Student: The target is the fimbrial protein FimH.
Target sequence: MRLRNILLTGLLLLVSATGHAQTCNDRMRATTPDSRFELSGDEVKDLQTGLVWQRCSVGQQWDGTTCTGSATTHTWPAALALATGNWRLPNIKELASIVETACHSPAINLAMFPNTASGSYWSSSPDVGYSYNAWYVYFYYGEDGTVSKHYDLYVRLVRGGQ
Starting binder, a nanobody, with each chain numbered sequentially from its first residue: QVQLVESGGGLVQSGDSLRLSCTASGRSISLYPMGWYRQAPGKRRELVADITSGGSTKYADSVKGRFTISRDNTKDTVYLQMNSLKPEDTAVYYCNAFHVGGPNQYWGKGTQVTVSS

Backbone model:
């Protein structure tokens, strides 16, 4: 009972700190602690997977400190077509690997992935049983699902690994 | 919060037509892609048809040419016109609304369609 009141005081600090709405449970072990990542400008290497991610969602710009502007949404074919150089749409396993299970709204490490939308991000993985759908990660809670390929979802690009 | 209520299901004969309606409350659907899904006993739920907020439509191959999805945003209602019904169309039909941000999917409770031969 009294621990709930202390937790509510912690939530108040989150509300007062620069407008982030993310909620994290610091009693849970982080799945994506800062120490898992190596930053290099607008890129972040995940030392656990060897993958390199764009820190910003597609449509945002890196300003030297954070991701600015609005993330854009794309149909699944358009999201696949955003591939350029070695950058590509992650498969569902890769995208799920950056979910932070200790947090929600969004369920991601915001220090590594600033201003990630608390919404649905495409993976490159089609729904094998329903060719009209593809897999996404819902970064509000870090859950995966499938939806129609002609809907517009957010995109984060990745390189390396596979 | 969006609540979705389907109507128009029933028992019909092969070759008949039915029109399903899905009425939303709690929020305007004008910004939401909407869809119809169906689930037959022992099968997974499958897409039947969907329509984006801008009116773009897509159909499962099994219903293309027979079914038509449409929306009336002034009534917060999505329709599924089902023509030339077959026994294979027998299922519970569910309405879905999707939003890319925030709570991202809403489902109705479903309406039964049964097509006898």
């Amino acid at each position: 009972m009294r621990l709930r009141n202390i937790l509510l005081t912690g939530l108040l600090l989150l509300v007062s700190a620069t407008g982030h709405a993310q909620t994290c449970n610091d009693r849970m072990r982080a799945t994506t602690p800062d120490s898992r990542f190596e930053l290099s400008g607008d890129e972040v290497k995940d030392l656990q997977t060897g993958l390199v991610w764009q820190r910003c969602s597609v449509g945002q710009q890196w300003d030297g400190t954070t991701c600015t502007g609005s993330a854009t949404t794309h149909t699944w074919p358009a999201a696949l077509a955003l591939a350029t150089g070695n950058w590509r749409l992650p498969n569902i396993k890769e995208l799920a690997s950056i979910v932070e299970t200790a947090c929600h709204s969004p369920a991601i490490n915001l220090a590594m992935f600033p201003n990630t939308a608390s919404g649905s991000y495409w993976s490159s993985s089609p729904d094998v049983g329903y060719s009209y759908n593809a897999w996404y990660v819902y970064f509000y809670y870090g859950e995966d699902g499938t939806v129609s390929k002609h809907y517009d979802l957010y995109v984060r690009l990745v390189r390396g690994g596979q | 919060q969006v609540q979705l209520v389907e109507s128009g299901g029933g028992l019909v004969q092969s070759g008949d037509s039915l029109r399903l309606s899905c009425t939303a409350s709690g929020r305007s659907i004008s910004l939401y892609p909407m869809g119809w899904y169906r689930q037959a006993p022992g099968k997974r739920r499958e897409l039947v048809a969907d329509i984006t907020s801008g009116g773009s439509t897509k159909y499962a191959d099994s219903v293309k040419g027979r079914f038509t999805i449409s929306r009336d945003n002034t009534k917060d209602t999505v329709y599924l016109q089902m023509n030339s019904l077959k026994p294979e169309d027998t299922a519970v039909y569910y309405c879905n609304a999707f939003h890319v941000g925030g709570p991202n999917q809403y489902w109705g409770k479903g309406t039964q369609v049964t097509v006898s031969s």
The structures, and every change in binding, are computed predictions and not measurements.
Take K58Y with G101D first. K58, in the second binding loop (CDR2), lies against the target's Y132 and H150. G101, in CDR3, only grazes the target's S118 and G119. What verdict would you give this pair for binding the target?

Tutor: Favourable; binding is predicted to go up, so both changes join the current lead. Y58 still covers Y132 and H150, while D101 gains a hydrogen bond and close contact with the target's Y154. Aspartate offers a polar side chain where glycine has none, which may help, but the pair doesn't show which change matters more.

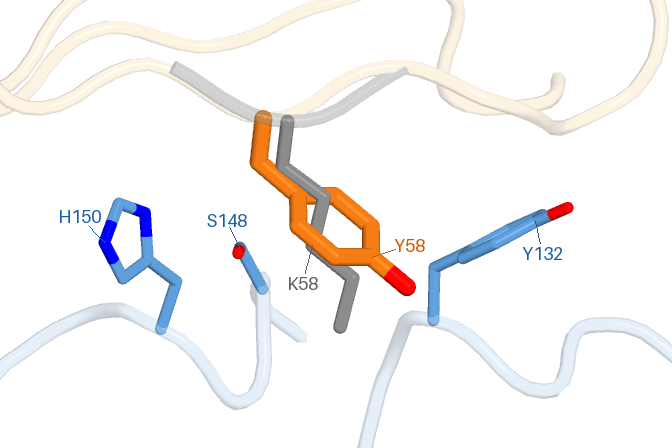
K58Y near the target's Y132, S148 and H150, with the old side chain gray, the new one orange and the target's residues blue. Dashes in these pictures mark polar contacts in a single prediction; the description keeps to bonds found in a majority of the models.

Student: Next, F98W with V100R, both in CDR3. F98 sits among the target's Y136, V147, Y151 and L153. V100 touches L153 and Y154, and its backbone hydrogen-bonds to the backbone of S120. How is the thermodynamic favourability of binding affected?

Tutor: It is predicted to go down, so the lead stays as it was. W98 loses Y136 and meets S120 instead. R100 keeps the backbone bond, reaches T73 and hydrogen-bonds to the backbone of D152. Elsewhere, the backbone bond from the binder's M34 to Y151 disappears. The bulkier tryptophan may fit this mostly nonpolar patch less well, though the arginine could equally be at fault.

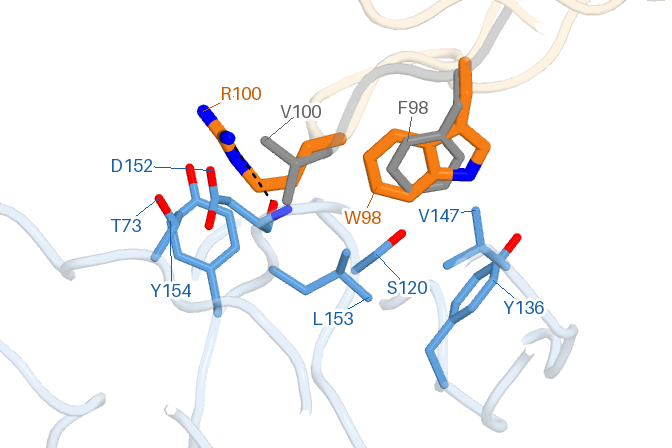
F98W and V100R beside the target's Y136, V147, D152, L153 and Y154.

Student: Now Y58R with G102I. Y58 lies on the target's Y132 and H150; G102, in CDR3, lightly touches Y138. Would you keep this variant or drop it?

Tutor: Drop it; binding is expected to suffer. R58 actually adds hydrogen bonds, to S148 and to the backbone of Y132, and keeps the old contacts. I102 still only brushes Y138, its neighbor P103 moves onto Y138, and the binder's Q105 loses its hydrogen bond to Y136. The added bulk at 102 may disturb CDR3, but this pair alone can't settle that.

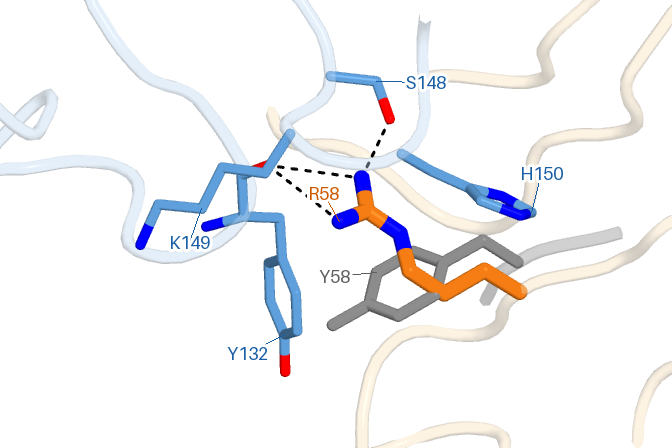
Y58R near the target's Y132, S148 and H150.

Student: G102S with N104L, then. G102 has that light touch on Y138. N104, also in CDR3, hydrogen-bonds to the target's S120 and rests on Y138. True or false: relative to the current lead, this would favor binding.

Tutor: False; it is predicted to disfavor binding. S102 gains a backbone hydrogen bond to Y138, but L104 has only slight contact with Y138 and E143, and M34 again loses its bond to Y151. Leucine's side chain can't hydrogen-bond, so the lost link to S120 is a plausible cause, with the serine's share unknown.

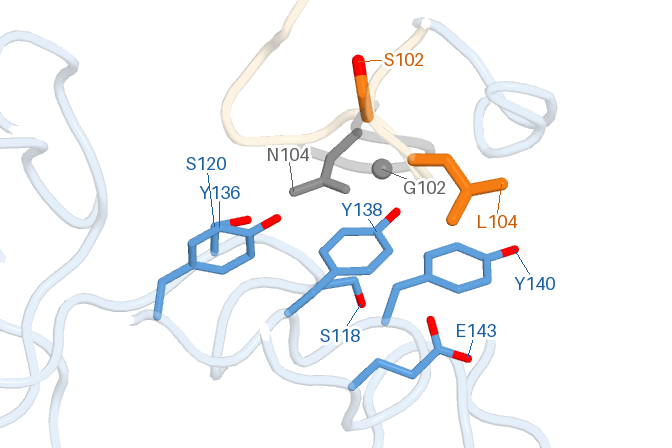
G102S and N104L near the target's S120, Y138 and E143.

Student: D50K is a single change in CDR2. D50 hydrogen-bonds to the target's S148 and H150 and touches Y151. What does D50K do to binding?

Tutor: It is predicted to weaken binding severely. No dependable placement emerges for K50, so its contacts can't be read. Swapping a negative side chain for a longer, positive one probably forfeits the polar links that D50 made.

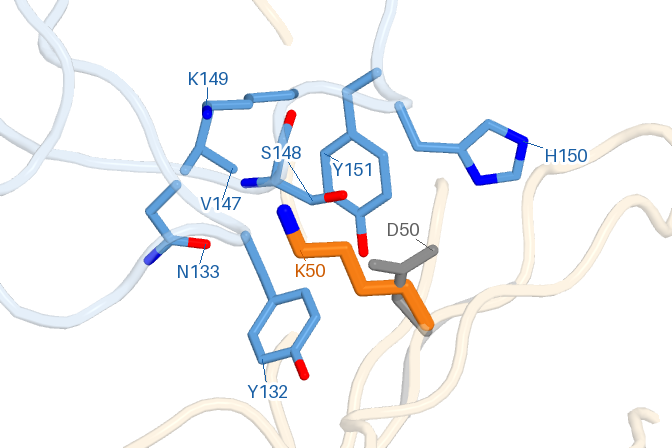
D50K laid onto the earlier design's pose, near the target's S148, H150 and Y151.

Student: T52I is also in CDR2, where T52 rests against the target's H150. Is binding preserved, improved, or reduced?

Tutor: Preserved, as far as the prediction can tell, so the lead doesn't change. I52 keeps H150 and adds Y151, while M34's backbone bond to Y151 goes missing. Isoleucine's extra nonpolar surface may simply offset that loss.

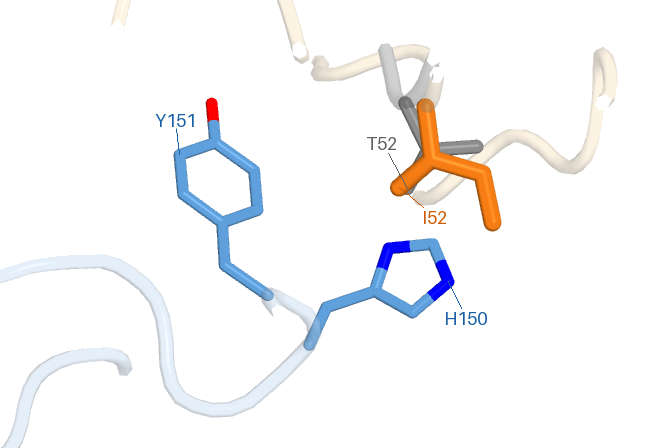
T52I near the target's H150 and Y151.

Student: What about D50W with Q105V? D50 makes the bonds to S148 and H150 described earlier, and Q105, in CDR3, hydrogen-bonds to the target's Y136. What verdict would you give it?

Tutor: Unfavourable; binding is predicted to go down by a large margin. Neither new side chain settles into a trustworthy position. Both replacements give up polar groups that were bonded to the target. D50K already did badly alone, so position 50 is a likely contributor, but Q105V is never tested separately here.

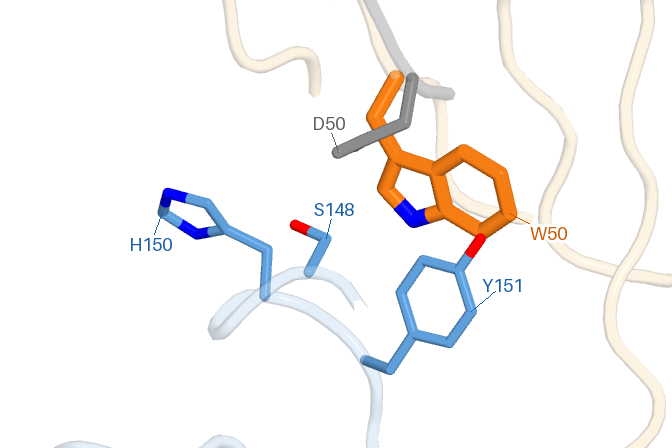
D50W near the target's S148, H150 and Y151.

Student: I51N with D101F: I51, in CDR2, has no steady contact with the target, while D101 hydrogen-bonds to Y154 and lies against it. How is the favourability of binding affected?

Tutor: It goes down a long way, by prediction. N51 still makes no steady contact. F101 leaves Y154 for the target's A117 and S118. D50 now presses on H150 and T52 on Y151, but the backbone bonds from M34 to Y151 and from D61 to Y132 vanish. Phenylalanine can't replace aspartate's hydrogen bond, which may be part of the cost; I51N can't be ruled out.

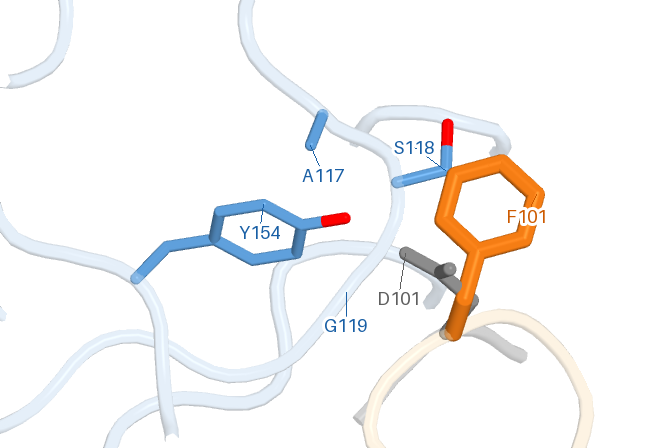
D101F near the target's A117, S118 and Y154.

Student: Now G102I by itself, with G102 still lightly touching Y138. Keep it or drop it?

Tutor: Drop it; binding is predicted to suffer badly. I102 has no reliable modelled position. Glycine is small and flexible, so a bulky branched side chain probably doesn't suit this spot. It also makes G102I a credible culprit in the earlier pairing with Y58R.

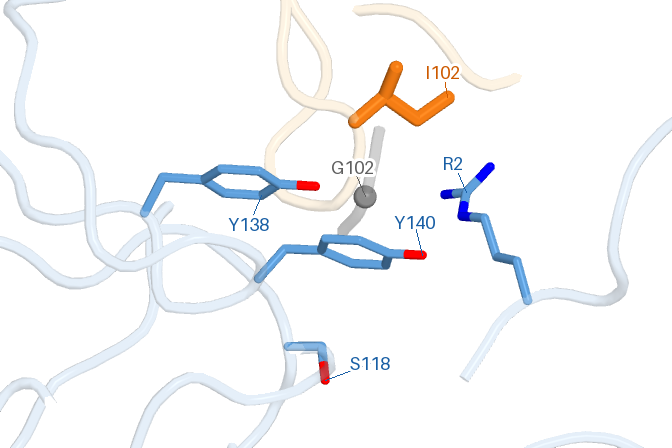
G102I near the target's S118, Y138 and Y140.

Student: F98N is next, replacing the phenylalanine that touches Y136, V147, Y151 and L153. True or false: it would favor binding relative to the current lead.

Tutor: False; it would strongly disfavor binding, by prediction. N98 can't be placed with confidence. A small polar side chain is likely a poor substitute for an aromatic one among these largely nonpolar neighbors.

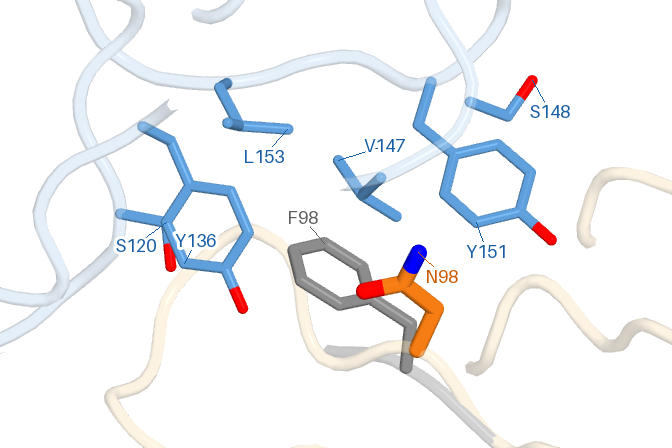
F98N laid onto the earlier design's pose, near the target's Y136, V147, Y151 and L153.

Student: D50N is a gentler swap, since asparagine is nearly the same size as the aspartate that bonds to S148 and H150. What does it do to binding?

Tutor: It is predicted to weaken binding, though less drastically than D50K. N50 keeps the bond to S148 and the contact with Y151 but loses the bond to H150. The binder's A60 and D61, in the framework, also lose their links to Y132. With size nearly constant, the missing negative charge is the likeliest reason.

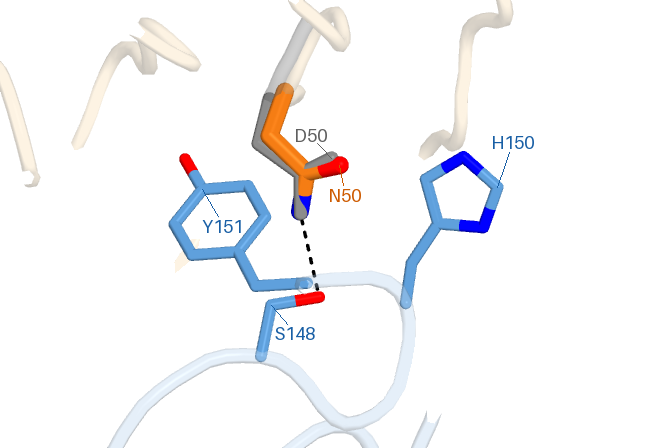
D50N near the target's S148, H150 and Y151.

Student: Y58W, then, at the CDR2 position facing Y132 and H150. Is binding preserved, improved, or reduced?

Tutor: Improved, by prediction, so W58 enters the lead. It covers the same two residues. Nearby, the binder's R45 gains a backbone bond to Y130, and S56 a hydrogen bond to H150. Tryptophan's broader surface may suit this spot.

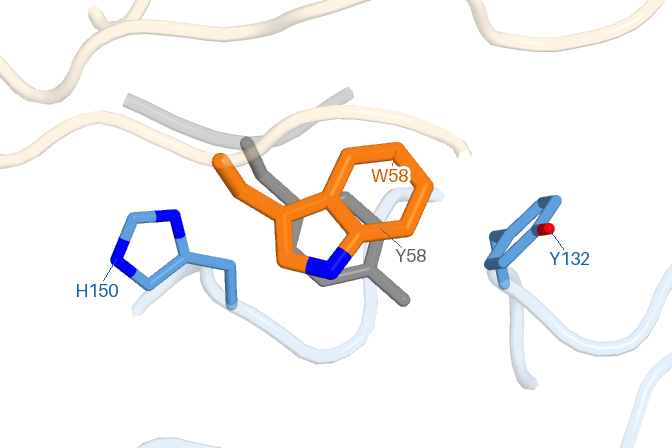
Y58W near the target's Y132 and H150.

Student: G35P with F98S: G35, in CDR1, grazes the target's Y151, and F98 has its usual four neighbors. What verdict for this variant?

Tutor: Unfavourable; binding is predicted to fall sharply. Neither P35 nor S98 has a dependable placement. Serine, like asparagine, lacks the aromatic surface, so F98S probably hurts, while G35P's part is unresolved.

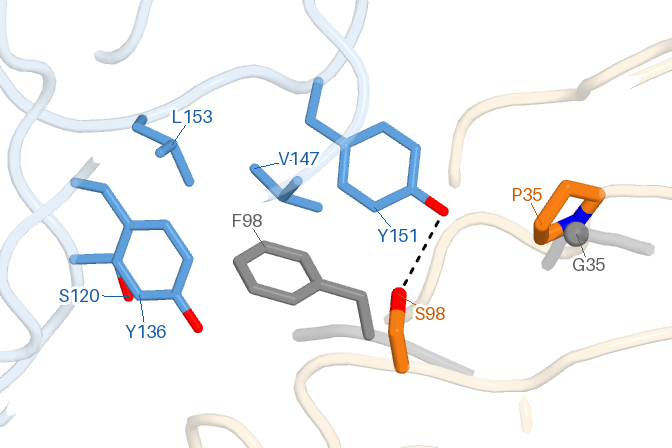
G35P and F98S near the target's Y136, V147, Y151 and L153.

Student: S56Y with G102E now. S56, in CDR2, hydrogen-bonds to H150, and G102's backbone now bonds to Y138. How is the favourability of binding affected?

Tutor: It is predicted to go down. Y56 touches H150 without the hydrogen bond. E102 keeps the backbone bond, and P103 also meets Y138. The lost polar link may matter, but so may the bulk and charge added at 102.

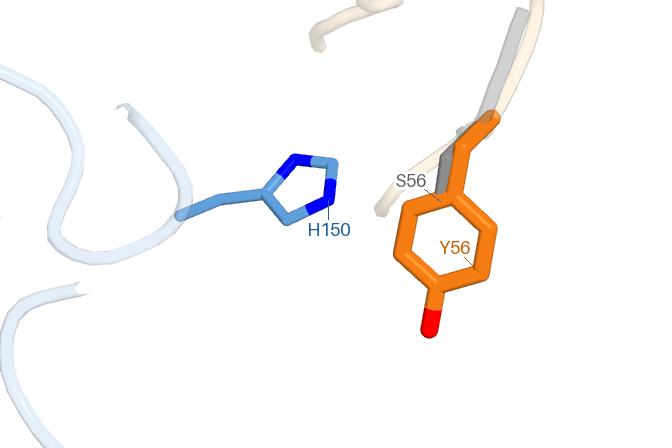
S56Y near the target's H150.

Student: G35Y alone, where G35 just grazes Y151. Keep or drop?

Tutor: Drop it; a large loss of binding is predicted. Y35 does lie against Y151, yet D50 loses S148, T52 loses H150, and S56 loses its bond to H150. The large side chain probably crowds its neighbors out of place.

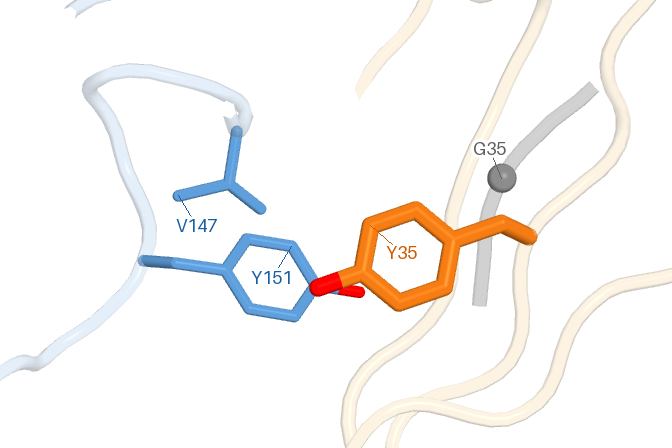
G35Y near the target's V147 and Y151.

Student: P33A with W58M: P33, in CDR1, touches Y151, and W58 covers Y132 and H150. True or false: this would favor binding relative to the current lead.

Tutor: True, and by a large predicted margin, so both changes are carried forward. A33 and M58 keep the same target contacts, and V100 adds T73. The backbone bonds from R45 to Y130 and from G102 to Y138 are lost. These contacts don't explain so large a gain, and the two changes can't be separated.

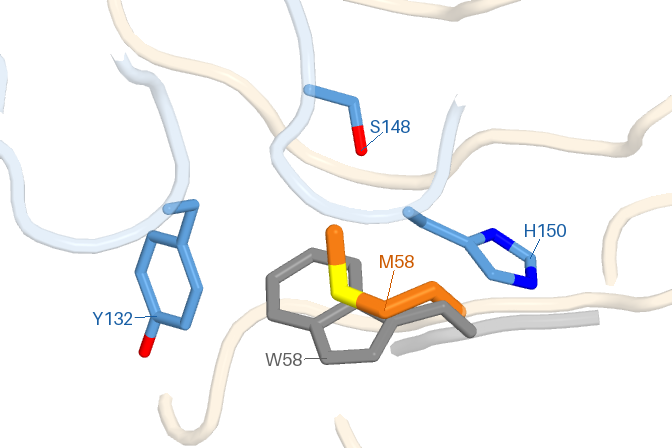
W58M near the target's Y132, S148 and H150.

Student: So which design finishes on top?

Tutor: This last lead, predicted to bind far better than the start. It carries P33A, K58M and G101D.
Final binder: QVQLVESGGGLVQSGDSLRLSCTASGRSISLYAMGWYRQAPGKRRELVADITSGGSTMYADSVKGRFTISRDNTKDTVYLQMNSLKPEDTAVYYCNAFHVDGPNQYWGKGTQVTVSS

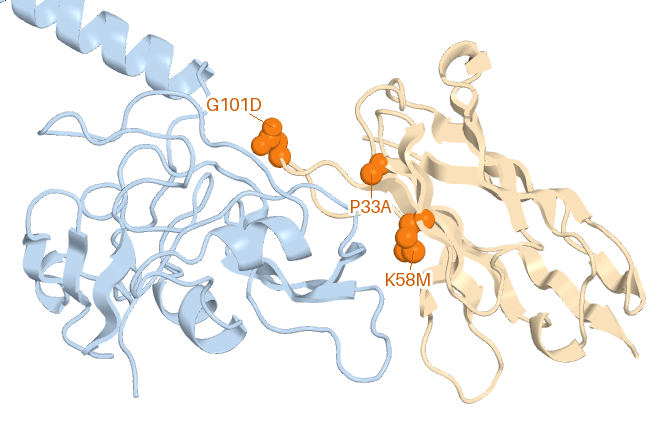
The whole final complex, with the target pale blue, the binder pale orange and the side chains that differ from the start shown as orange spheres.

Student: What does this target want from a binder?

Tutor: The predictions favor a negative side chain at 50, facing S148 and H150; lysine and asparagine each did worse there alone. They favor phenylalanine at 98, among Y136, V147, Y151 and L153: asparagine failed alone, and tryptophan and serine failed in pairs. Position 58 seems to want a broad, uncharged side chain over Y132 and H150. Tryptophan beat tyrosine directly, while methionine's advantage is tied up with P33A.

Keep 35 and 102 as glycine. Tyrosine at 35 and isoleucine at 102 were costly alone, and no other replacement at either helped. Position 52 tolerates threonine or isoleucine. Aspartate at 101, bonded to Y154, and polar side chains at 56, 104 and 105 look worth keeping, though those rest on paired changes. The framework's R44, in a salt bridge with the target's D127, and E46 and L47, against Y130 and Y132, also carry the interface but were never varied. Above all, avoid trading D50's charge or F98's aromatic ring for a new contact elsewhere.